The target is the Sigma S-regulator RssC from the Klebsiella/Raoultella group.

Target sequence: MKWTVLNTIICPHSGVAFSSICGLRFLKFIVWYEADILLIPGESMKLYSSKVLINNKYHFFKVYNIATYSDTQWESLRERPSCPS

Starting antibody Fv, with VH and VL each numbered sequentially: VH: EVQLQESGPSLVKPSQTLSLTCSVTGDSILSDYWSWIRKFPGNKLEYMGYILDEEDPEYHPSLKSRISITRDTSKNQYYLQLNSVTTEDTATYYCARHVLRYWGQGTSVTVSS VL: DIVLTQSPATLSVTPGDSVSLSCRASQSVTMNLHWYQQKSHESPRLLIKYAMVLQSGIPSRFSGSGSGTDFTLSINSVETEDFGMYFCQQNSGTSDTFGGGTKLEIK

The two are predicted to dock like this:
């Protein structure tokens, strides 16, 4: 399934990131992940359980959590990221 | 703790096939990124390719015609085969995981008559 | 392939000096540029991920900056254990590539 990356927040010192993503019919989620590539706003990607396909290249992608997008949750993460120690 | 260890011959003759093994401990090689990198004399690094889960490996275009990366999940090992070697393939070969965060110690391979 | 050009090739310094190492990409890699250190007789060690994210266990005197095509690794107050090779690497293109390296050596 194809997704478009909307925004990304990077945790300092851990490499964990949070991205908001948009799919078909404006389905929006927040994904907590660790990967070998940073997801850049505007990129189109196919998401799998342990990898992501961007520009016809597979990249390691470990999902920690996925949640339905809400503005309130995103702003909370932006102000106080739930970064692992 | 994830640990990687290269093993294989230290000397290979021109035109032969170089075969190396990476033994992984501390994690399963399933569902992760497993790479081969080599360092030439003069400290130049070359990314050779990787294997991820059950999908076809991805190789550097300059090596595509003679490289093969495979794995054996029951042994928790993955392998490099480089066909038709020349003296220009003399290098230290590393296995590595992730955005190359976990590296093996490296194994020196000399190609000479 | 995306070519990464590192400069200078060799940097001779005295412990306590602050230094900057350059990596320039032939086309944009966005933030997908990573820095490695390799000391003599050791395997490479990841220092910086995504141009500027300092990795766990790496001293805070190391920092990274830049995006797109121009990137810098900075070492504030070089220590004797910092001498060795430094490589940049990108994984944004169809093939991963490394820079030619910068040797940091004692003056």
């Amino acid at each position: 399934m194809k997704w478009t990356v909307l925004n990304t927040i990077i945790c300092p010192h851990s490499g964990v990131a949070f991205s908001s993503i948009c799919g078909l019919r404006f389905l929006k989620f927040i994904v907590w992940y660790e990967a070998d590539i940073l997801l850049i706003p505007g990129e189109s990607m196919k998401l799998y359980s342990s990898k992501v396909l961007i520009n016809n290249k597979y990249h390691f992608f470990k999902v920690y959590n996925i949640a339905t997008y809400s503005d309130t949750q995103w702003e909370s993460l932006r102000e106080r990221p739930s970064c692992p120690s | 703790e994830v640990q990687l260890q290269e093993s294989g011959p230290s000397l290979v003759k021109p035109s032969q096939t170089l075969s190396l093994t990476c033994s992984v401990t501390g994690d399963s090689i399933l569902s992760d990124y497993w790479s081969w990198i080599r360092k030439f004399p003069g400290n130049k690094l070359e990314y050779m390719g990787y294997i991820l889960d059950e999908e076809d490996p991805e190789y550097h275009p300059s090596l595509k015609s003679r490289i093969s990366i495979t794995r054996d999940t029951s042994k928790n090992q993955y392998y490099l085969q480089l066909n038709s070697v020349t003296t220009e393939d003399t290098a230290t070969y590393y296995c590595a995981r992730h955005v190359l965060r976990y590296w093996g110690q490296g194994t020196s391979v000399t190609v000479s008559s | 392939d995306i070519v990464l050009t590192q400069s200078p090739a060799t940097l001779s310094v005295t412990p306590g000096d602050s230094v900057s190492l350059s990596c320039r990409a032939s086309q944009s890699v966005t933030m997908n540029l990573h820095w490695y250190q390799q000391k003599s007789h050791e395997s490479p060690r990841l220092l910086i991920k995504y141009a500027m994210v300092l990795q766990s266990g790496i001293p805070s005197r190391f920092s990274g900056s830049g995006s797109g095509t121009d990137f810098t690794l900075s070492i504030n107050s070089v220590e004797t254990e910092d001498f060795g090779m430094y490589f940049c690497q990108q994984n944004s293109g169809t093939s991963d590539t490394f820079g030619g390296g910068t040797k940091l050596e004692i003056k």

Every structure and effect here comes from comparing computer predictions, and none is measured.

## Mutant 1: Two acids in CDR-L3

VL G93→E and VL T94→D replace a glycine whose backbone hydrogen-bonds to target K57 and a threonine that grazes it. Our calculations indicate that the pair disfavors complex formation, so the starting design stays. The mutant has no reliable modelled pose, leaving no contacts to explain why.

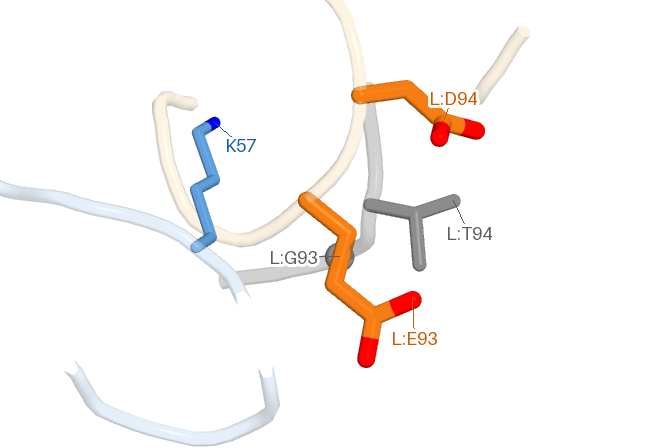
VL G93→E and T94→D near target K57, with old side chains gray, new ones orange and target residues blue. The close-ups each come from a single predicted structure, whose polar contacts are dashed; the text follows the consensus of the predictions, so the two can differ.

## Mutant 2: Leucine and glutamate

VH V99→L enlarges a residue resting against target D36, while VL T94→E puts an acid near target K57. With both applied, binding is presumably maintained, and neither is kept. Both positions keep their contacts, and new bonds elsewhere, to target K51 and H13, bring no clear benefit.

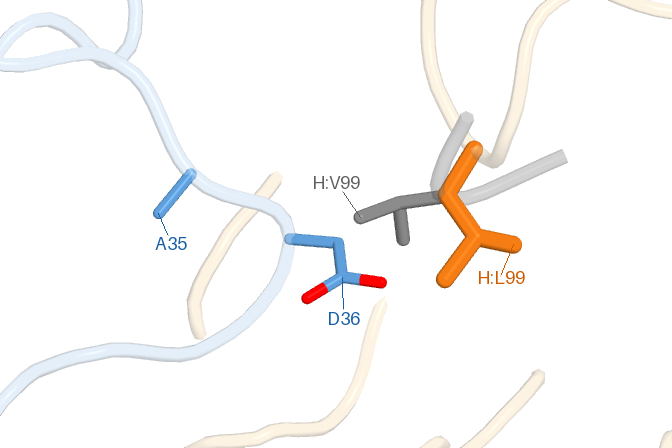
VH V99→L beside target A35 and D36.

## Mutant 3: Replacing two aspartates

VH D32→Y changes a residue lying against target F60, and VH D56→H changes one with no consistent partner. Compared with the starting design, they produce tighter predicted binding and are carried forward.

VH Y32 still meets F60, and VH H56 hydrogen-bonds to target K51. An aromatic ring plausibly suits phenylalanine better than a carboxylate does, though either mutation could be responsible.

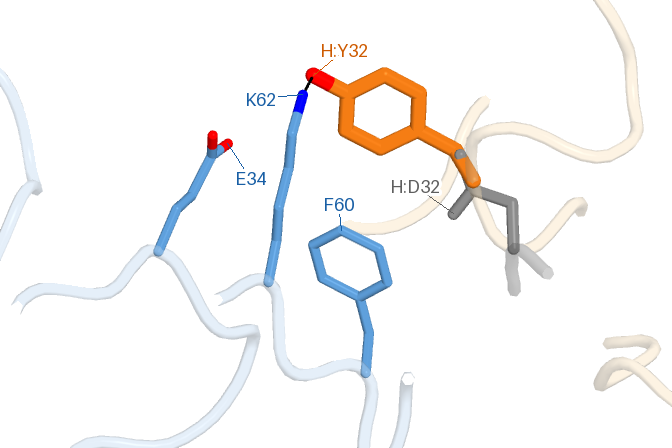
VH D32→Y with target E34, F60 and K62.

## Mutant 4: Changes across three loops

VH V99→S, VL M31→L, VL S92→Y and VL T94→Q arrive together. The valine contacts target D36, the methionine covers target L38, the serine has no stable contact, and the threonine brushes target K57. The calculations indicate that this set strongly favors complex formation, making it the best design so far.

VL Y92 now hydrogen-bonds to target E43, and VL Q94 to the backbone of target N55. VL L31 still covers L38, VH S99 eases away from D36, and VL N91 regains a backbone bond to K57 lost in mutant 3. The added hydrogen bonds may explain the gain, but no single mutation can claim it.

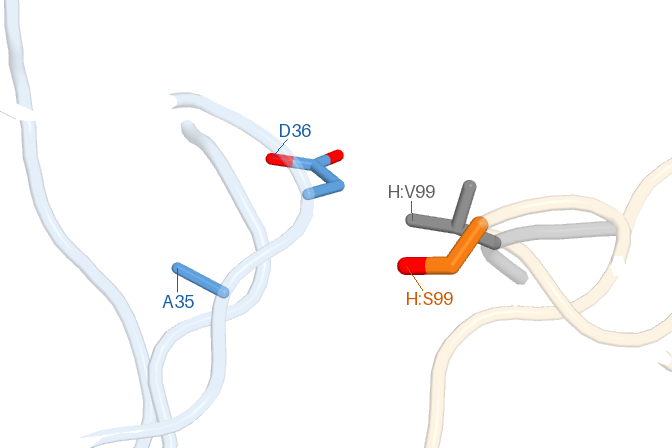
VH V99→S beside target A35 and D36.

## Mutant 5: Rearranging charges

VH S31→K and VH D53→E alter residues that graze target F60 and salt-bridge to target K51, respectively. They come with VL N91→D and VL D96→S, where the asparagine bonds to target K57 and the D36 backbone, and the aspartate salt-bridges to K57. With all four applied, binding is presumably reduced, and they are dropped.

VL D91 takes over the K57 bridge, VH E53 keeps K51 and adds target S50, and VH K31 stays peripheral. The pose shifts, gaining bonds to D36 but pulling VL T30 and L31 off target I40 and L38. The new polar contacts may not repay that lost hydrophobic packing.

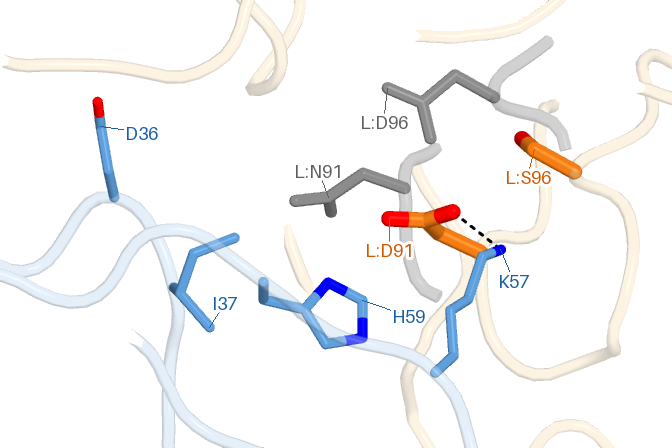
VL N91→D and D96→S with target D36, I37, K57 and H59.

## Mutant 6: An acid in CDR-H1

VH S31→E replaces the serine skimming target F60. Against the best design so far, it produces equivalent predicted binding and is not kept. The glutamate salt-bridges to target K62, but VL L54 loses its backbone bond to target H13, perhaps cancelling any gain.

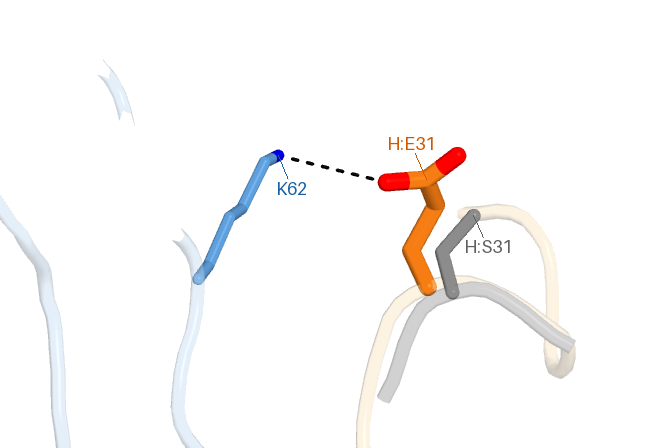
VH S31→E near target K62.

## Mutant 7: Three charges and a threonine

VH Y32→R removes a ring touching target E34 and F60, and VH S99→E lengthens a residue near target A35 and D36. VL L31→T shortens the partner of target L38, while VL N91→D changes the asparagine bonded to target D36 and K57. Our calculations indicate that the combination strongly disfavors complex formation, so it is discarded.

VH R32 salt-bridges to E34 and D36, but VH E99 presses a like charge against D36. The VL leucine's packing disappears, as do the bonds from VL N32 and N91 to the target backbone. These losses probably outweigh the bridges.

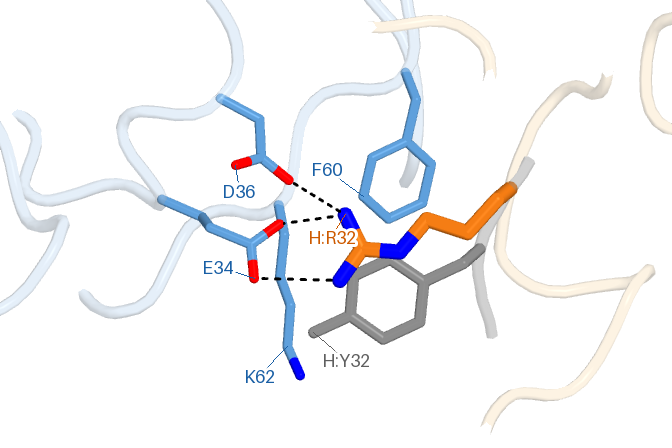
VH Y32→R with target E34, D36, F60 and K62.

## Mutant 8: Revisiting the glycine

VL G93→E now comes alone, replacing the glycine bonded to target K57. With it applied, binding is presumably maintained, and glycine stays. VL E93 bonds to target N55 while VL Q94 switches from N55 to K57, apparently an even trade. Mutant 1's setback may therefore reflect its second acid or its different background.

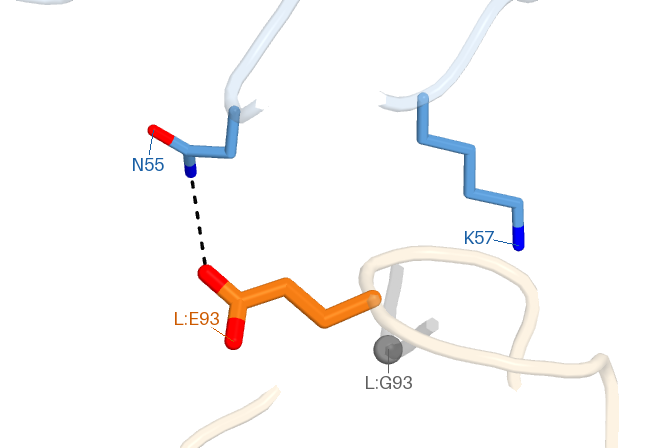
VL G93→E with target N55 and K57.

## Mutant 9: Leucine in CDR-L2

VL S56→L enlarges a residue in light contact with target H13. Compared with the best design so far, it gives equivalent computed binding and is left behind. Leucine sits more fully against H13, but extra packing here seems to matter little.

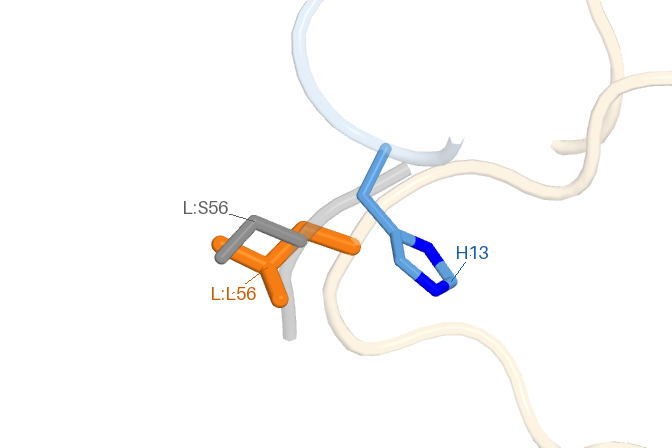
VL S56→L beside target H13.

## Mutant 10: Larger VL side chains

VL N32→M and VL N91→K replace asparagines bonded to the target backbone at L38 and D36. VL Q94→Y and VL S95→Q replace residues that bond to target N55 and brush target K57. The calculations indicate that the set strongly disfavors complex formation, and it is dropped.

No dependable pose emerges. Removing three backbone-binding amides at once is a plausible cause, but there are no contacts to confirm it.

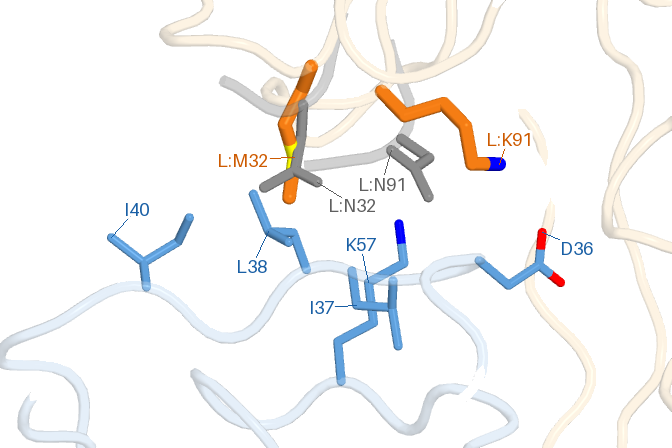
VL N32→M and N91→K with target D36, I37, L38, I40 and K57.

## Mutant 11: Leucine in CDR-L1

VL T30→L offers target I40 a larger, more hydrophobic neighbor. With this mutation, binding is presumably reduced, so threonine stays. Leucine still touches I40, but VL Y92 loses its bond to target E43, suggesting that the bulk disturbs nearby contacts.

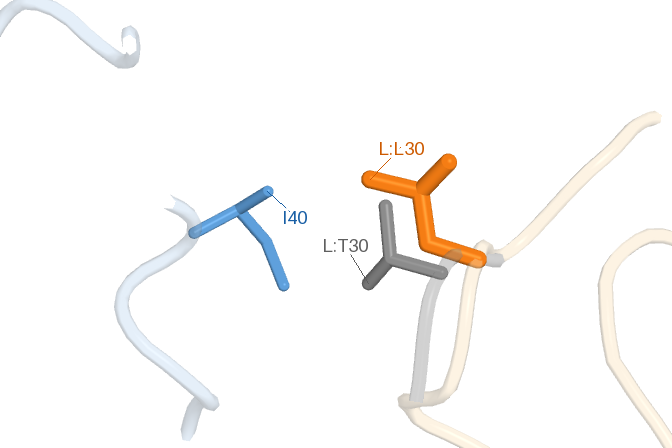
VL T30→L beside target I40.

## Mutant 12: Lysine in CDR-H2

VH H56→K replaces a histidine that now leans on target Y58. Relative to the best design so far, it produces equivalent predicted binding and is not adopted. Lysine finds no lasting partner, so the histidine's contact appears dispensable.

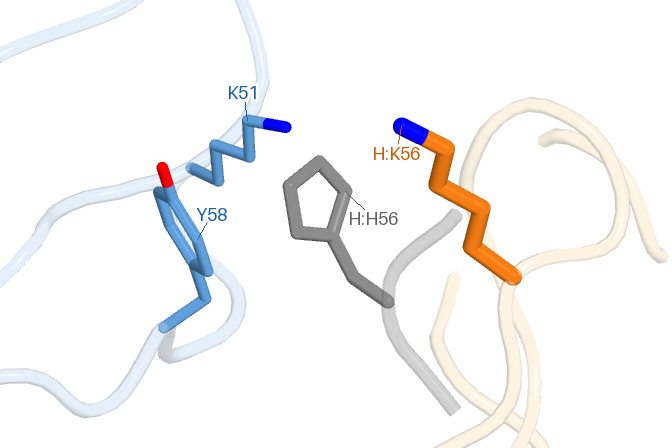
VH H56→K with target K51 and Y58.

## Mutant 13: Histidine and methionine

VH R97→H changes an arginine grazing target E34, and VL T30→M changes the partner of target I40. Our calculations indicate that the pair disfavors complex formation, and neither is kept.

Methionine retains I40, but histidine makes no regular contact. VH Y32 loses its bond to E34, and VH Y33 leaves target H59. The arginine may support those tyrosines, although the methionine could also be costly.

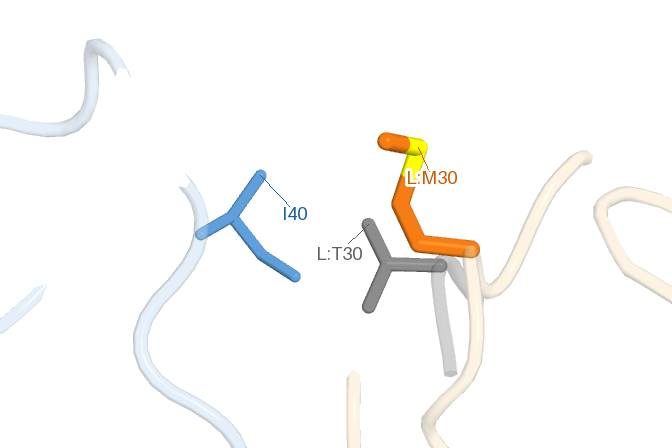
VL T30→M beside target I40.

## Mutant 14: Aspartate in CDR-H3

VH S99→D puts an acid where serine just reaches target A35 and D36. With it applied, binding is presumably enhanced, and this becomes the best design so far. The aspartate lies near target E34, where like charges should repel, so the contacts do not explain the gain.

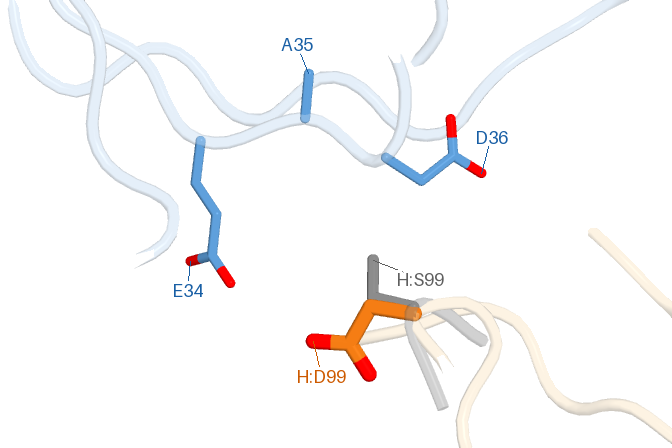
VH S99→D with target E34, A35 and D36.

## Mutant 15: Arginine in CDR-L1

VL N32→R replaces an asparagine that nestles against target I37 and L38 and bonds to the L38 backbone. Compared with the best design so far, it produces much looser predicted binding and is rejected.

Arginine keeps the backbone bond, reaches target I40 and I54, and salt-bridges to target E43. However, the packing on I37 and L38 goes, and VL T30 loses I40. A compact fit seems more valuable here than an added charge pair.

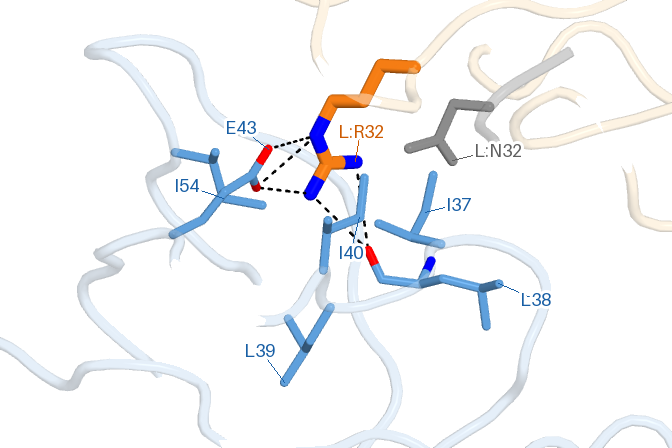
VL N32→R with target I37, L38, I40, E43 and I54.

## Mutant 16: Two serines

VH D99→S removes the acid near target E34, and VL T30→S trims the residue against target I40. The calculations indicate that together they strongly disfavor complex formation, so both are dropped.

VH S99 again skims target A35 and D36, and VL S30 still touches I40. Undoing mutant 14 probably explains part of the loss, and its size suggests that threonine's methyl group matters too.

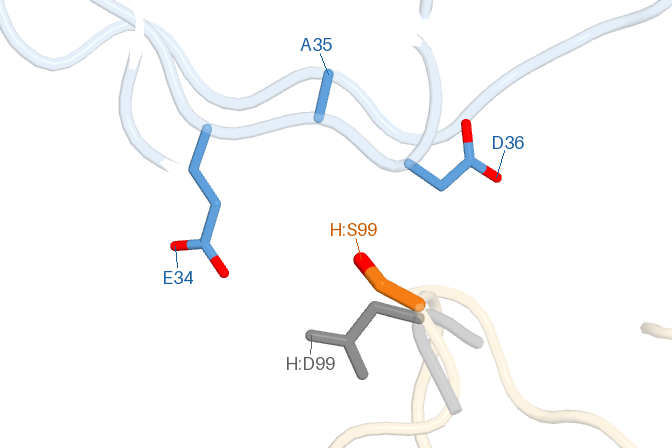
VH D99→S with target E34, A35 and D36.

## Mutant 17: An acid and a base

VH S31→E, at the edge of target F60, joins VL N32→R, at target I37 and L38. With both applied, binding is presumably much reduced, and neither is carried forward. The glutamate only grazes target F60 and K62, while the arginine repeats its contacts from mutant 15, making it the likely cause.

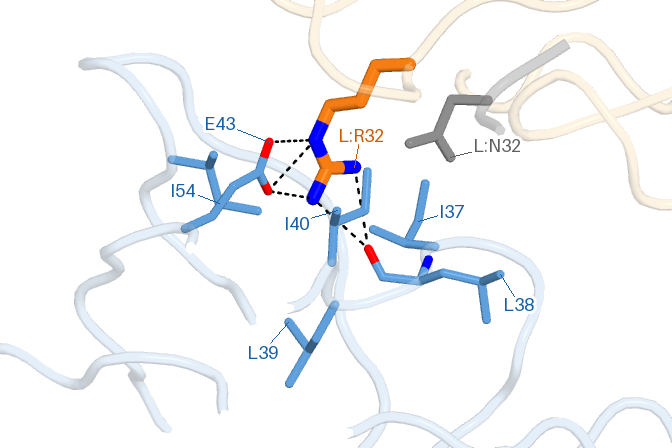
VL N32→R among target I37, L38, I40, E43 and I54.

## What this target wants

The best design overall is mutant 14, with far better predicted binding than the start and a confidently modelled interface. It carries VH D32→Y, D56→H and V99→D, plus VL M31→L, S92→Y and T94→Q.

Final sequence: VH: EVQLQESGPSLVKPSQTLSLTCSVTGDSILSYYWSWIRKFPGNKLEYMGYILDEEHPEYHPSLKSRISITRDTSKNQYYLQLNSVTTEDTATYYCARHDLRYWGQGTSVTVSS VL: DIVLTQSPATLSVTPGDSVSLSCRASQSVTLNLHWYQQKSHESPRLLIKYAMVLQSGIPSRFSGSGSGTDFTLSINSVETEDFGMYFCQQNYGQSDTFGGGTKLEIK

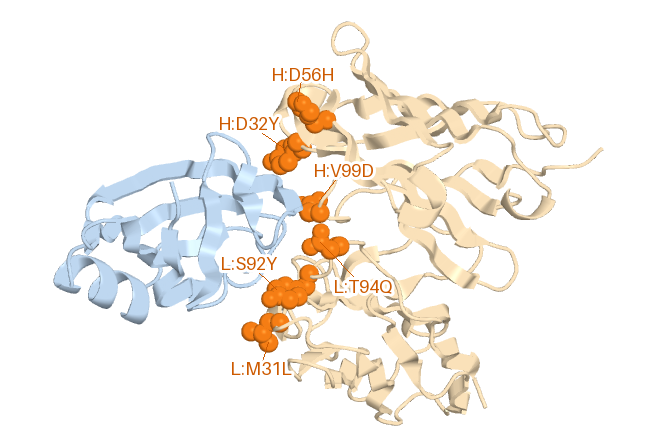
The final complex, with the target pale blue, the binder pale orange and changed side chains as orange spheres.

The predictions favor snug cover of the target's hydrophobic residues. VL T30, L31, N32 and Y50 cover target I37, L38 and I40, VL V53 meets target I10 and P12, and the rings of VH Y32, Y33 and H98 gather around target F60.

They also favor well-placed polar groups: amides at VL 32, 91 and 94 to bond with the target backbone, tyrosine at VL 92 for target E43, and aspartate at VL 96 for target K57. Most of these are tested only in combination. At VH 99, aspartate is preferred to serine despite its acidic surroundings.

Extra contacts from VH 31 or VL 56 offer little predicted benefit. The changes to avoid are arginine at VL 32, swaps of the threonine at VL 30, and new salt bridges that cost packing against target I37, L38 and I40.